# Side-chain substitutions in a nanobody designed against ribonuclease VapC

The target is the bacterial ribonuclease VapC.

Target sequence: MTLVDAGPLVALNYARDVHHEVAVATLDTLALPLLTTWPVLAEAMHLVGRVDGWASQRRLWRLVEEGHLETAAPSPAAVERMPKLMGKYADRPMDLGDASLVALAEERDERRIFTFDADFLVYRLGGRRAFEVVPD

Starting nanobody, numbered sequentially along the chain: QLQLVETGGGLVKPGGSLRLSCVVSGFTFSLATIAWVRQAPGKELEWVSSIFNLAGTTYYEDSVKGRFTISTDNAKNTLYLQMSSLKPEDTAVYYCARYNYALKAFDYWGQGTQVTVSS

The predicted pose of the binder on its target:
């Protein structure tokens, strides 16, 4: 299953986003559903809301409602893991959304991520494994 | 499985209007890029209009800009082409097709619906 951060969700939602066409092309290579976390969805909802209000947020909700975007709440173990990750990557820094994705990836043994954020090239799963970042 | 079914073709006089429909099943309509492509008698396929459904991003071939409007209704899994100011040159079989950006090609096609613009 492929994880997704806020960048591609914003880019898919908004035609004038600089990454829009790349995001659409990348999506066509991926199996659905995509997997994200509630912290990431909250960030994506905030960002699209600032651009085009409820209409943009409604489009993201449709992805969730139709089962194309799976959302995961942080487990108790992930909640304990996330501040350790943010501490480890404090120099970047690592935000809460990124920490939630890394924790989820570790928990579910998932390595592929749809993102435009180069920090995912630096993050490690279980301290050792790299993400498979798309698009490459 | 994957199906695109066009309806709404017919005979119409020059200057008239017609609305084509394409009902879609078997793929994720809300995330799809879907197009109208036409073929006039004895001619090659010609792309008419496309929409990326999620963002509502629309594209039009120059000769149809201002006369044709592409749209979707997600509740009905239906793509539309509203055609107005129709000309004899618009006479063609109109196909609904899914575009795949990774392949840079249309990968699934409907059966087509005939539009005839004639006096």
């Amino acid at each position: 299953m492929t994880l997704v951060d806020a960048g591609p969700l914003v880019a898919l939602n908004y035609a004038r986003d600089v990454h829009h066409e790349v995001a659409v092309a990348t999506l066509d290579t991926l199996a659905l559903p995509l997997l994200t976390t509630w912290p990431v969805l909250a960030e994506a909802m905030h960002l699209v809301g600032r651009v085009d209000g409820w209409a943009s947020q409604r489009r993201l909700w449709r992805l969730v409602e139709e089962g194309h975007l799976e959302t995961a709440a942080p487990s108790p173990a992930a909640v304990e893991r996330m501040p350790k990750l943010m501490g480890k990557y404090a120099d970047r820094p690592m935000d809460l959304g990124d920490a939630s994705l890394v924790a989820l990836a570790e928990e579910r043994d998932e390595r592929r991520i749809f993102t435009f954020d180069a920090d995912f090239l630096v993050y490690r799963l279980g301290g050792r494994r790299a993400f498979e970042v798309v698009p490459d | 499985q994957l199906q695109l079914v066009e309806t709404g073709g017919g005979l119409v006089k020059p200057g008239g209007s017609l609305r084509l429909s394409c009902v879609v099943s078997g793929f994720t309509f809300s995330l799809a890029t879907i197009a109208w492509v036409r073929q006039a008698p004895g001619k090659e396929l010609e792309w008419v209009s496309s929409i990326f459904n999620l963002a509502g991003t629309t594209y039009y071939e120059d000769s149809v800009k201002g006369r044709f409007t592409i749209s979707t209704d997600n509740a009905k899994n239906t793509l539309y082409l509203q055609m107005s100011s129709l000309k004899p040159e618009d006479t063609a079989v109109y196909y609904c097709a899914r575009y795949n950006y990774a392949l840079k090609a249309f990968d699934y096609w409907g059966q087509g619906t005939q539009v005839t613009v004639s006096s």

All structures and effects on binding are computed, not measured, and reflect how a structure prediction model judges the interface.

## The binder loops and their flanking residues

Trial 1 combines Leu31→Trp in CDR1, Phe52→Leu in CDR2 and Asn100→Arg in CDR3. The parent, meaning the best design so far, is the starting nanobody, which is placed too uncertainly to assign contacts. If the binder takes on these substitutions, its engagement with the target is predicted to be impaired. The variant's placement is also uncertain, so contacts offer no explanation.

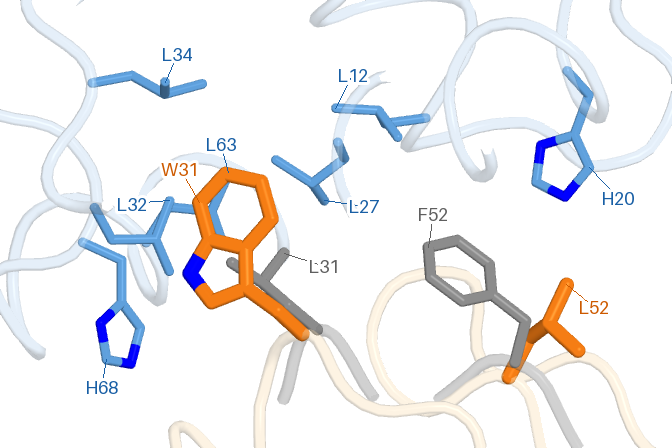
Leu31→Trp and Phe52→Leu are shown with old side chains in gray, new ones in orange and target residues, including Leu12, His20, Leu32 and His68, in blue. The close-ups each come from a single predicted structure, whose polar contacts are dashed; only those that persist from model to model count as bonds in the text.

Trial 2 makes Ser30→Asp, Leu31→Trp and Ala55→Tyr in the same parent. Their expected effect is to reduce binding, and again no reliable pose emerges. Both rejected variants contain Trp31, which may be too bulky, but neither isolates it.

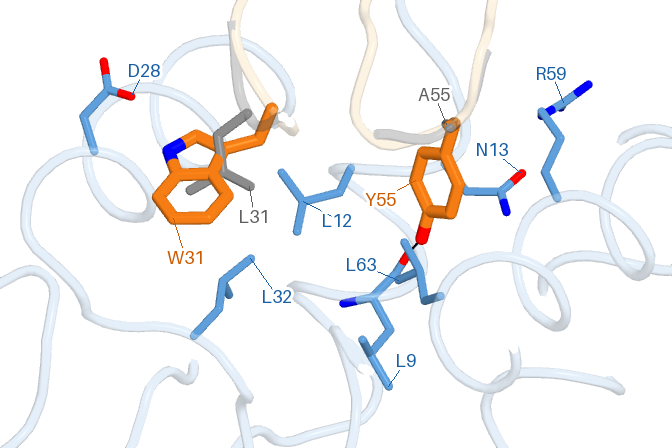
Ala55→Tyr and Leu31→Trp are shown near target Leu12, Asn13, Leu32 and Leu63, with the old binder laid onto the new pose.

Trial 3 makes Tyr99→Gln in CDR3, replacing an aromatic ring of unknown contacts with an amide. Predicted affinity stays at about the parent's baseline. The binding mode remains unresolved, and Tyr99 is retained.

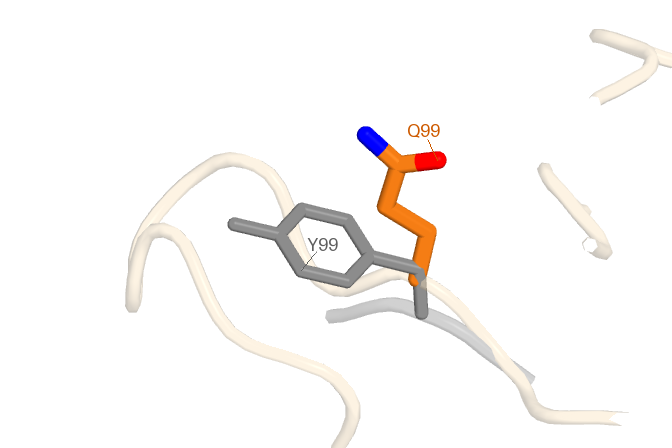
Tyr99→Gln is shown with no target residue close enough to draw.

Trial 4 makes Ile34→Leu at the end of CDR1, still in the unplaced starting design. Against the target, the Leu34 form is predicted to perform better, and it becomes the parent. The complex now has a defined pose, although Leu34 makes no persistent contact with the target. Moving the side chain's branch point may act indirectly, through the packing that supports the loops.

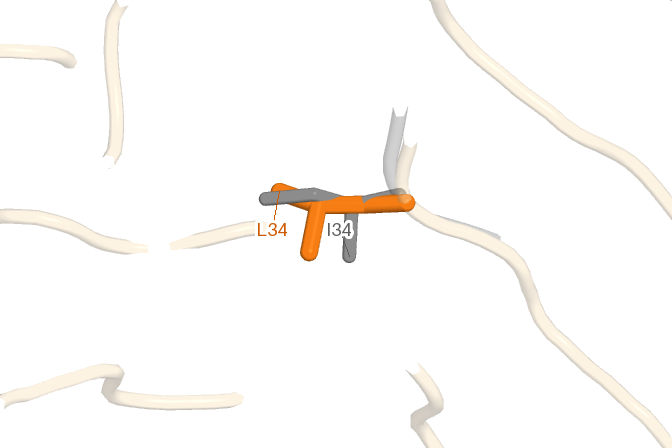
Ile34→Leu is shown without target residues, none being nearby.

## Loop contacts around target Asp28 and Leu12

Trial 5 introduces Asn100→Asp, Tyr101→Gly and Ala105→Arg in CDR3. In the parent, Asn100 grazes target Asp28, and Ala105 has no lasting target contact. Binder Tyr101 rests against target Ala25 and Asp28, with a backbone hydrogen bond to the latter. Computed affinity is greatly decreased relative to the parent, and the pose becomes uncertain. Glycine removes packing surface and loosens the backbone, while Asp100 could repel target Asp28, but these effects cannot be separated.

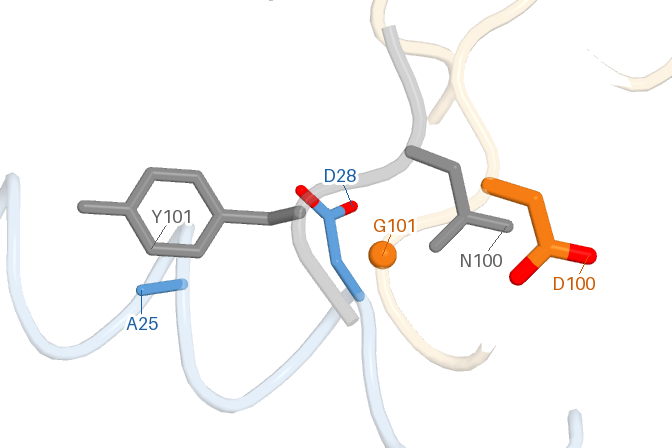
Tyr101→Gly and Asn100→Asp are shown beside target Ala25 and Asp28.

Trial 6 combines Ser30→Arg, Thr57→Ile and Tyr101→Asn. Binder Ser30 hydrogen-bonds to target Glu66, Thr57 lies against target Ala15 and hydrogen-bonds to His20, and Tyr101 covers target Ala25 and Asp28. With these substitutions, engagement is expected to be severely impaired. The variant cannot be placed reliably, and this trial alone does not identify the substitution responsible.

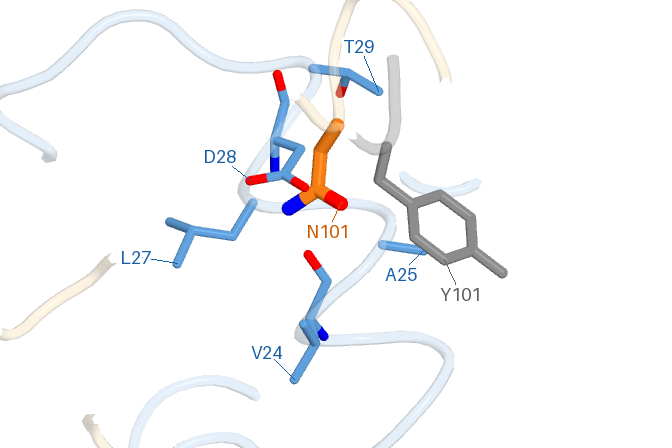
Tyr101→Asn is shown near target Val24, Ala25 and Asp28, with the variant laid onto the parent's pose.

Trial 7 makes Leu54→Gly alone. This CDR2 leucine nestles against Leu12, Arg59 and Leu63, all in target helices. The modelled effect is a large reduction in binding, with no dependable pose. The likely reason is that glycine leaves a largely nonpolar patch uncovered while making the loop more flexible.

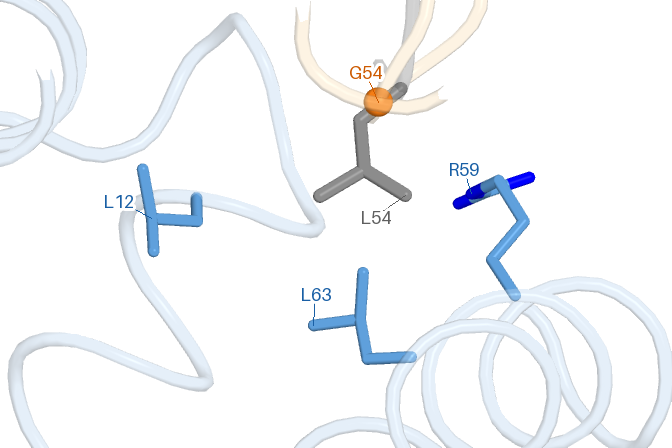
Leu54→Gly is shown with target Leu12, Arg59 and Leu63.

## CDR1 and target Glu66

Trial 8 isolates Ser30→Arg, replacing the hydroxyl that bonds to target Glu66. With the Leu34 parent as the baseline, the substitution sharply lowers predicted affinity, and the pose is no longer defined. Although arginine could in principle pair with glutamate, it may be too long for this site, or be repelled by nearby target Arg59 and Arg62. This substitution could by itself account for the outcome of trial 6.

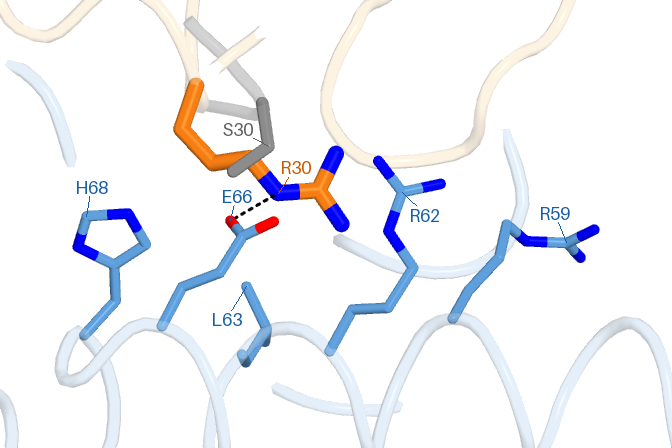
Ser30→Arg is shown among target Arg59, Arg62, Leu63, Glu66 and His68.

Trial 9 makes Ser30→Asn, offering target Glu66 an amide in place of the same hydroxyl. This form is predicted to perform far worse than the parent, and it has no settled placement. Because asparagine is neutral, charge cannot explain both results at this position. A requirement for serine's small size and hydrogen-bond geometry would fit both.

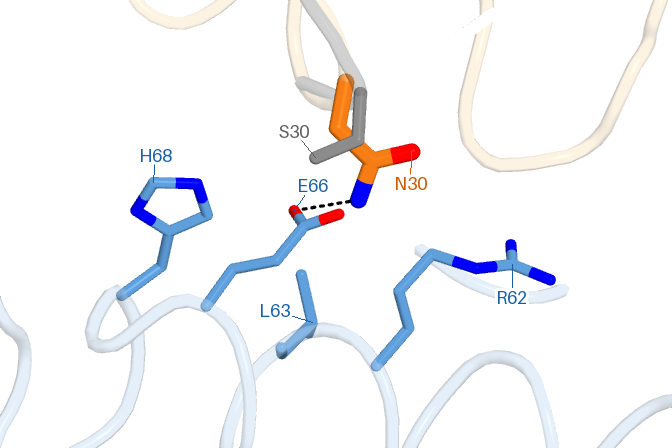
Ser30→Asn is shown near target Arg62, Leu63, Glu66 and His68.

## Binder residues facing target Ala15 to Thr29

Trial 10 combines Tyr59→Arg, Tyr99→Trp and Ala102→Gly. Binder Tyr59 brushes target His20 and Glu21, Tyr99 only just reaches target Asp28, and Ala102 sits against target Thr29. Modelled affinity is decreased relative to the parent, and no new contacts can be assigned. Loss of the alanine methyl group may contribute, although either peripheral substitution could also matter.

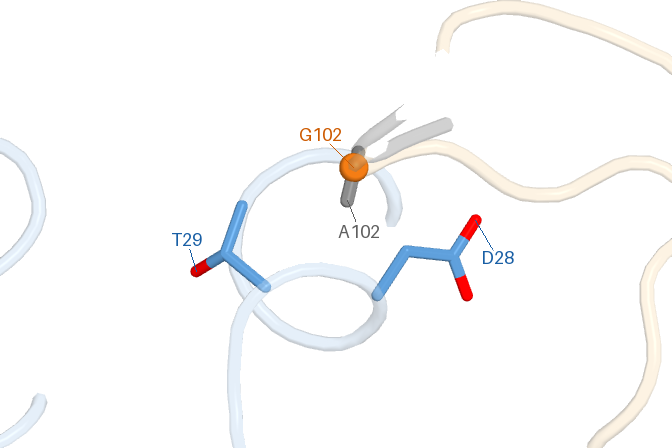
Ala102→Gly is shown beside target Asp28 and Thr29, with the variant laid onto the parent's pose.

Trial 11 makes Thr57→Phe, Tyr101→Val and Ala102→Asn. In the parent, Thr57 meets target Ala15 and His20, Tyr101 meets target Ala25 and Asp28, and Ala102 meets target Thr29. If the binder adopts this set, its predicted engagement is greatly impaired. No trustworthy pose remains. Crowding by the phenyl ring and poorer contact with target Asp28 are both plausible causes. The Leu34 design is still the parent.

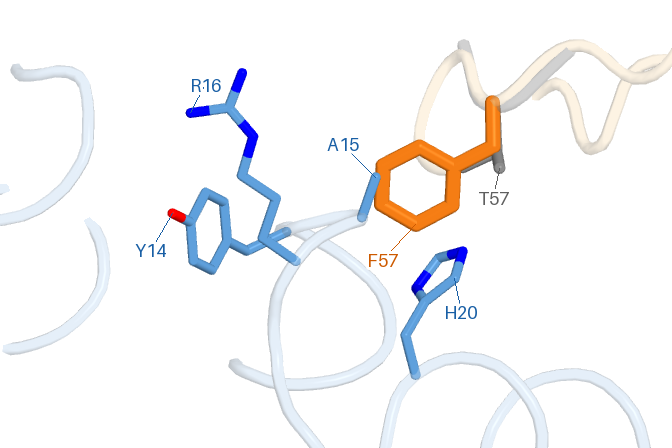
Thr57→Phe is shown near target Tyr14, Ala15, Arg16 and His20, with the variant laid onto the parent's pose.

## The loops against the target helices and Ala15

Trial 12 combines Leu34→Val, Leu54→Phe and Tyr101→Asn. Binder Leu34 has no regular partner on the target, Leu54 contacts target Leu12, Arg59 and Leu63, and Tyr101 contacts target Ala25 and Asp28. The predicted effect is a large improvement in binding, and this variant becomes the parent.

Binder Phe54 keeps the leucine's partners and also reaches target Asn13. Binder Asn101 fits against target Val24 and Ala25, retains the backbone hydrogen bond to Asp28 and adds a side-chain bond to it. Val34, like its predecessor, makes no steady contact. Elsewhere, binder Ser30 gains a hydrogen bond to target His68, while Thr57 loses its packing against target Ala15. Broader aromatic coverage and an amide suited to a carboxylate probably help, but no single substitution can take the credit.

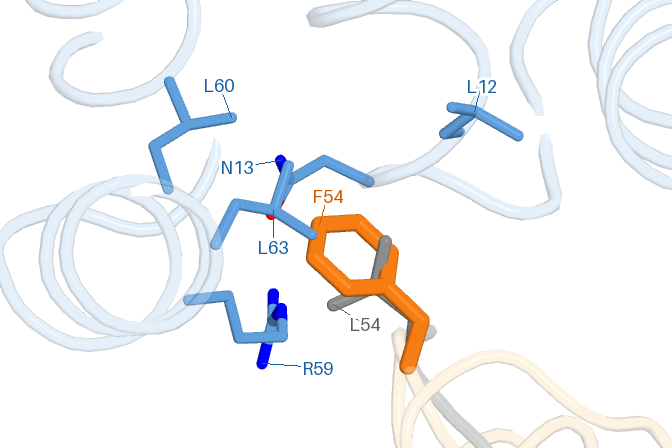
Leu54→Phe is shown with target Leu12, Asn13, Arg59, Leu60 and Leu63.

Trial 13 makes Ser30→Gly, Phe54→Leu and Asn100→Phe. In the new parent, Ser30 bonds to target Glu66 and His68, Phe54 covers the patch around target Leu12, and Asn100 lightly contacts target Asp28. Together the substitutions lower computed affinity far below baseline and leave the pose undetermined. Glycine cannot supply serine's hydroxyl, leucine offers less surface, and Phe100 would bring a nonpolar ring near an acid. Since Leu54 supported a defined pose earlier, its return is unlikely to be the whole explanation.

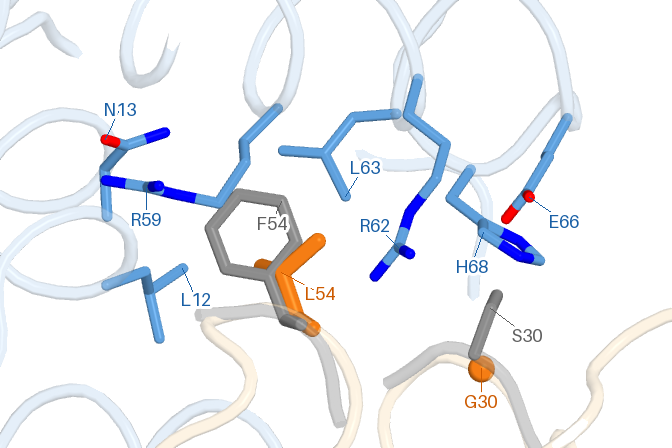
Phe54→Leu and Ser30→Gly are shown with target residues including Leu12, Asn13, Leu63, Glu66 and His68.

Trial 14 makes Thr57→Ile alone, at a CDR2 position that now only skims Ala15 in a target loop. The Ile57 form is predicted to perform better than the parent and is carried forward. Isoleucine packs against target Ala15, although binder Ser30 loses its bond to target His68. The new side chain keeps threonine's branched shape and adds nonpolar surface, which plausibly suits an alanine methyl group. Both Ile57 and Asn101 were present in trial 6, showing that a rejected combination can contain residues that fare well in another setting.

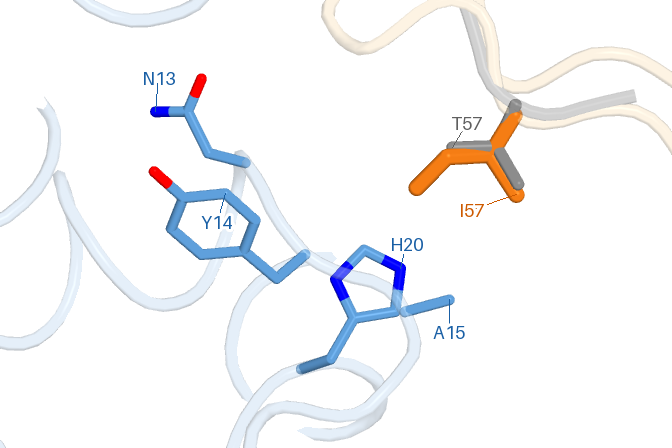
Thr57→Ile is shown near target Asn13, Tyr14, Ala15 and His20.

Trial 15 makes Asn101→Val. The parent's asparagine lies against target Val24 and Ala25 and engages Asp28 through backbone and side-chain hydrogen bonds. Predicted affinity is greatly decreased, so Asn101 is retained. Valine preserves the packing and the backbone bond but cannot form the side-chain bond. That polar interaction therefore appears important, and nonpolar contact from a residue of similar size does not seem to replace it.

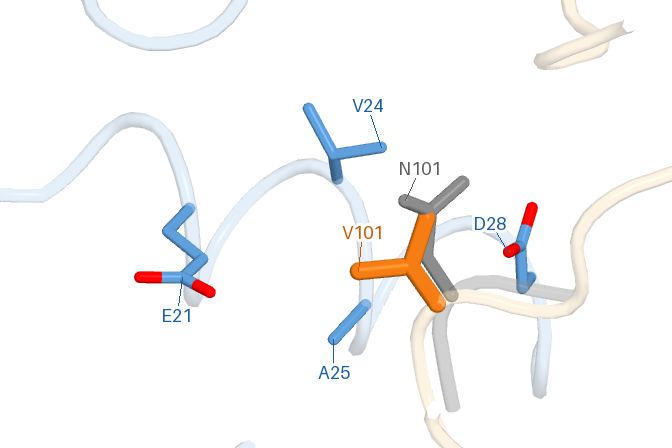
Asn101→Val is shown beside target Glu21, Val24, Ala25 and Asp28.

## The interface as a whole

The best design overall comes from trial 14 and differs from the start by Ile34→Val, Leu54→Phe, Thr57→Ile and Tyr101→Asn. It is predicted to bind far better than the starting nanobody, through a confidently modelled interface.

Final sequence: QLQLVETGGGLVKPGGSLRLSCVVSGFTFSLATVAWVRQAPGKELEWVSSIFNFAGITYYEDSVKGRFTISTDNAKNTLYLQMSSLKPEDTAVYYCARYNNALKAFDYWGQGTQVTVSS

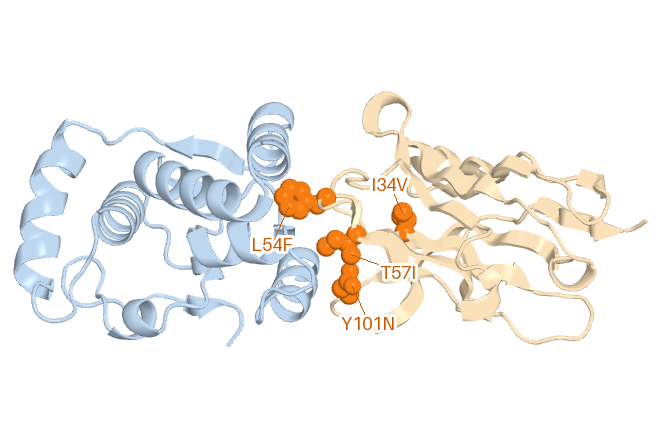
The final complex is shown with the target in pale blue, the binder in pale orange and side chains that differ from the start as orange spheres.

The predictions favor a binder that combines nonpolar packing with short, well-placed polar side chains. In CDR2, they favor a large hydrophobic residue at position 54, here phenylalanine against target Leu12, Asn13, Arg59 and Leu63, together with isoleucine at position 57 against target Ala15. Binder Phe52 extends this surface over target Leu12, His20 and Val24, and Ala55 meets target Asn13.

In CDR1, Thr28 and Leu31 rest on target Leu32 and His68, with Leu31 also reaching target Leu63. The preferred polar contacts join binder Ser30 to target Glu66 and, in CDR3, binder Asn101 to target Asp28. Binder position 34 appears to matter indirectly, with leucine or valine in the improved designs.

The predictions most clearly disfavor enlarging binder Ser30 to arginine or asparagine, stripping position 54 to glycine, and exchanging the amide at position 101 for valine. Tryptophan at position 31 and glycine at 101 or 102 also warrant caution, although that evidence comes only from combined substitutions.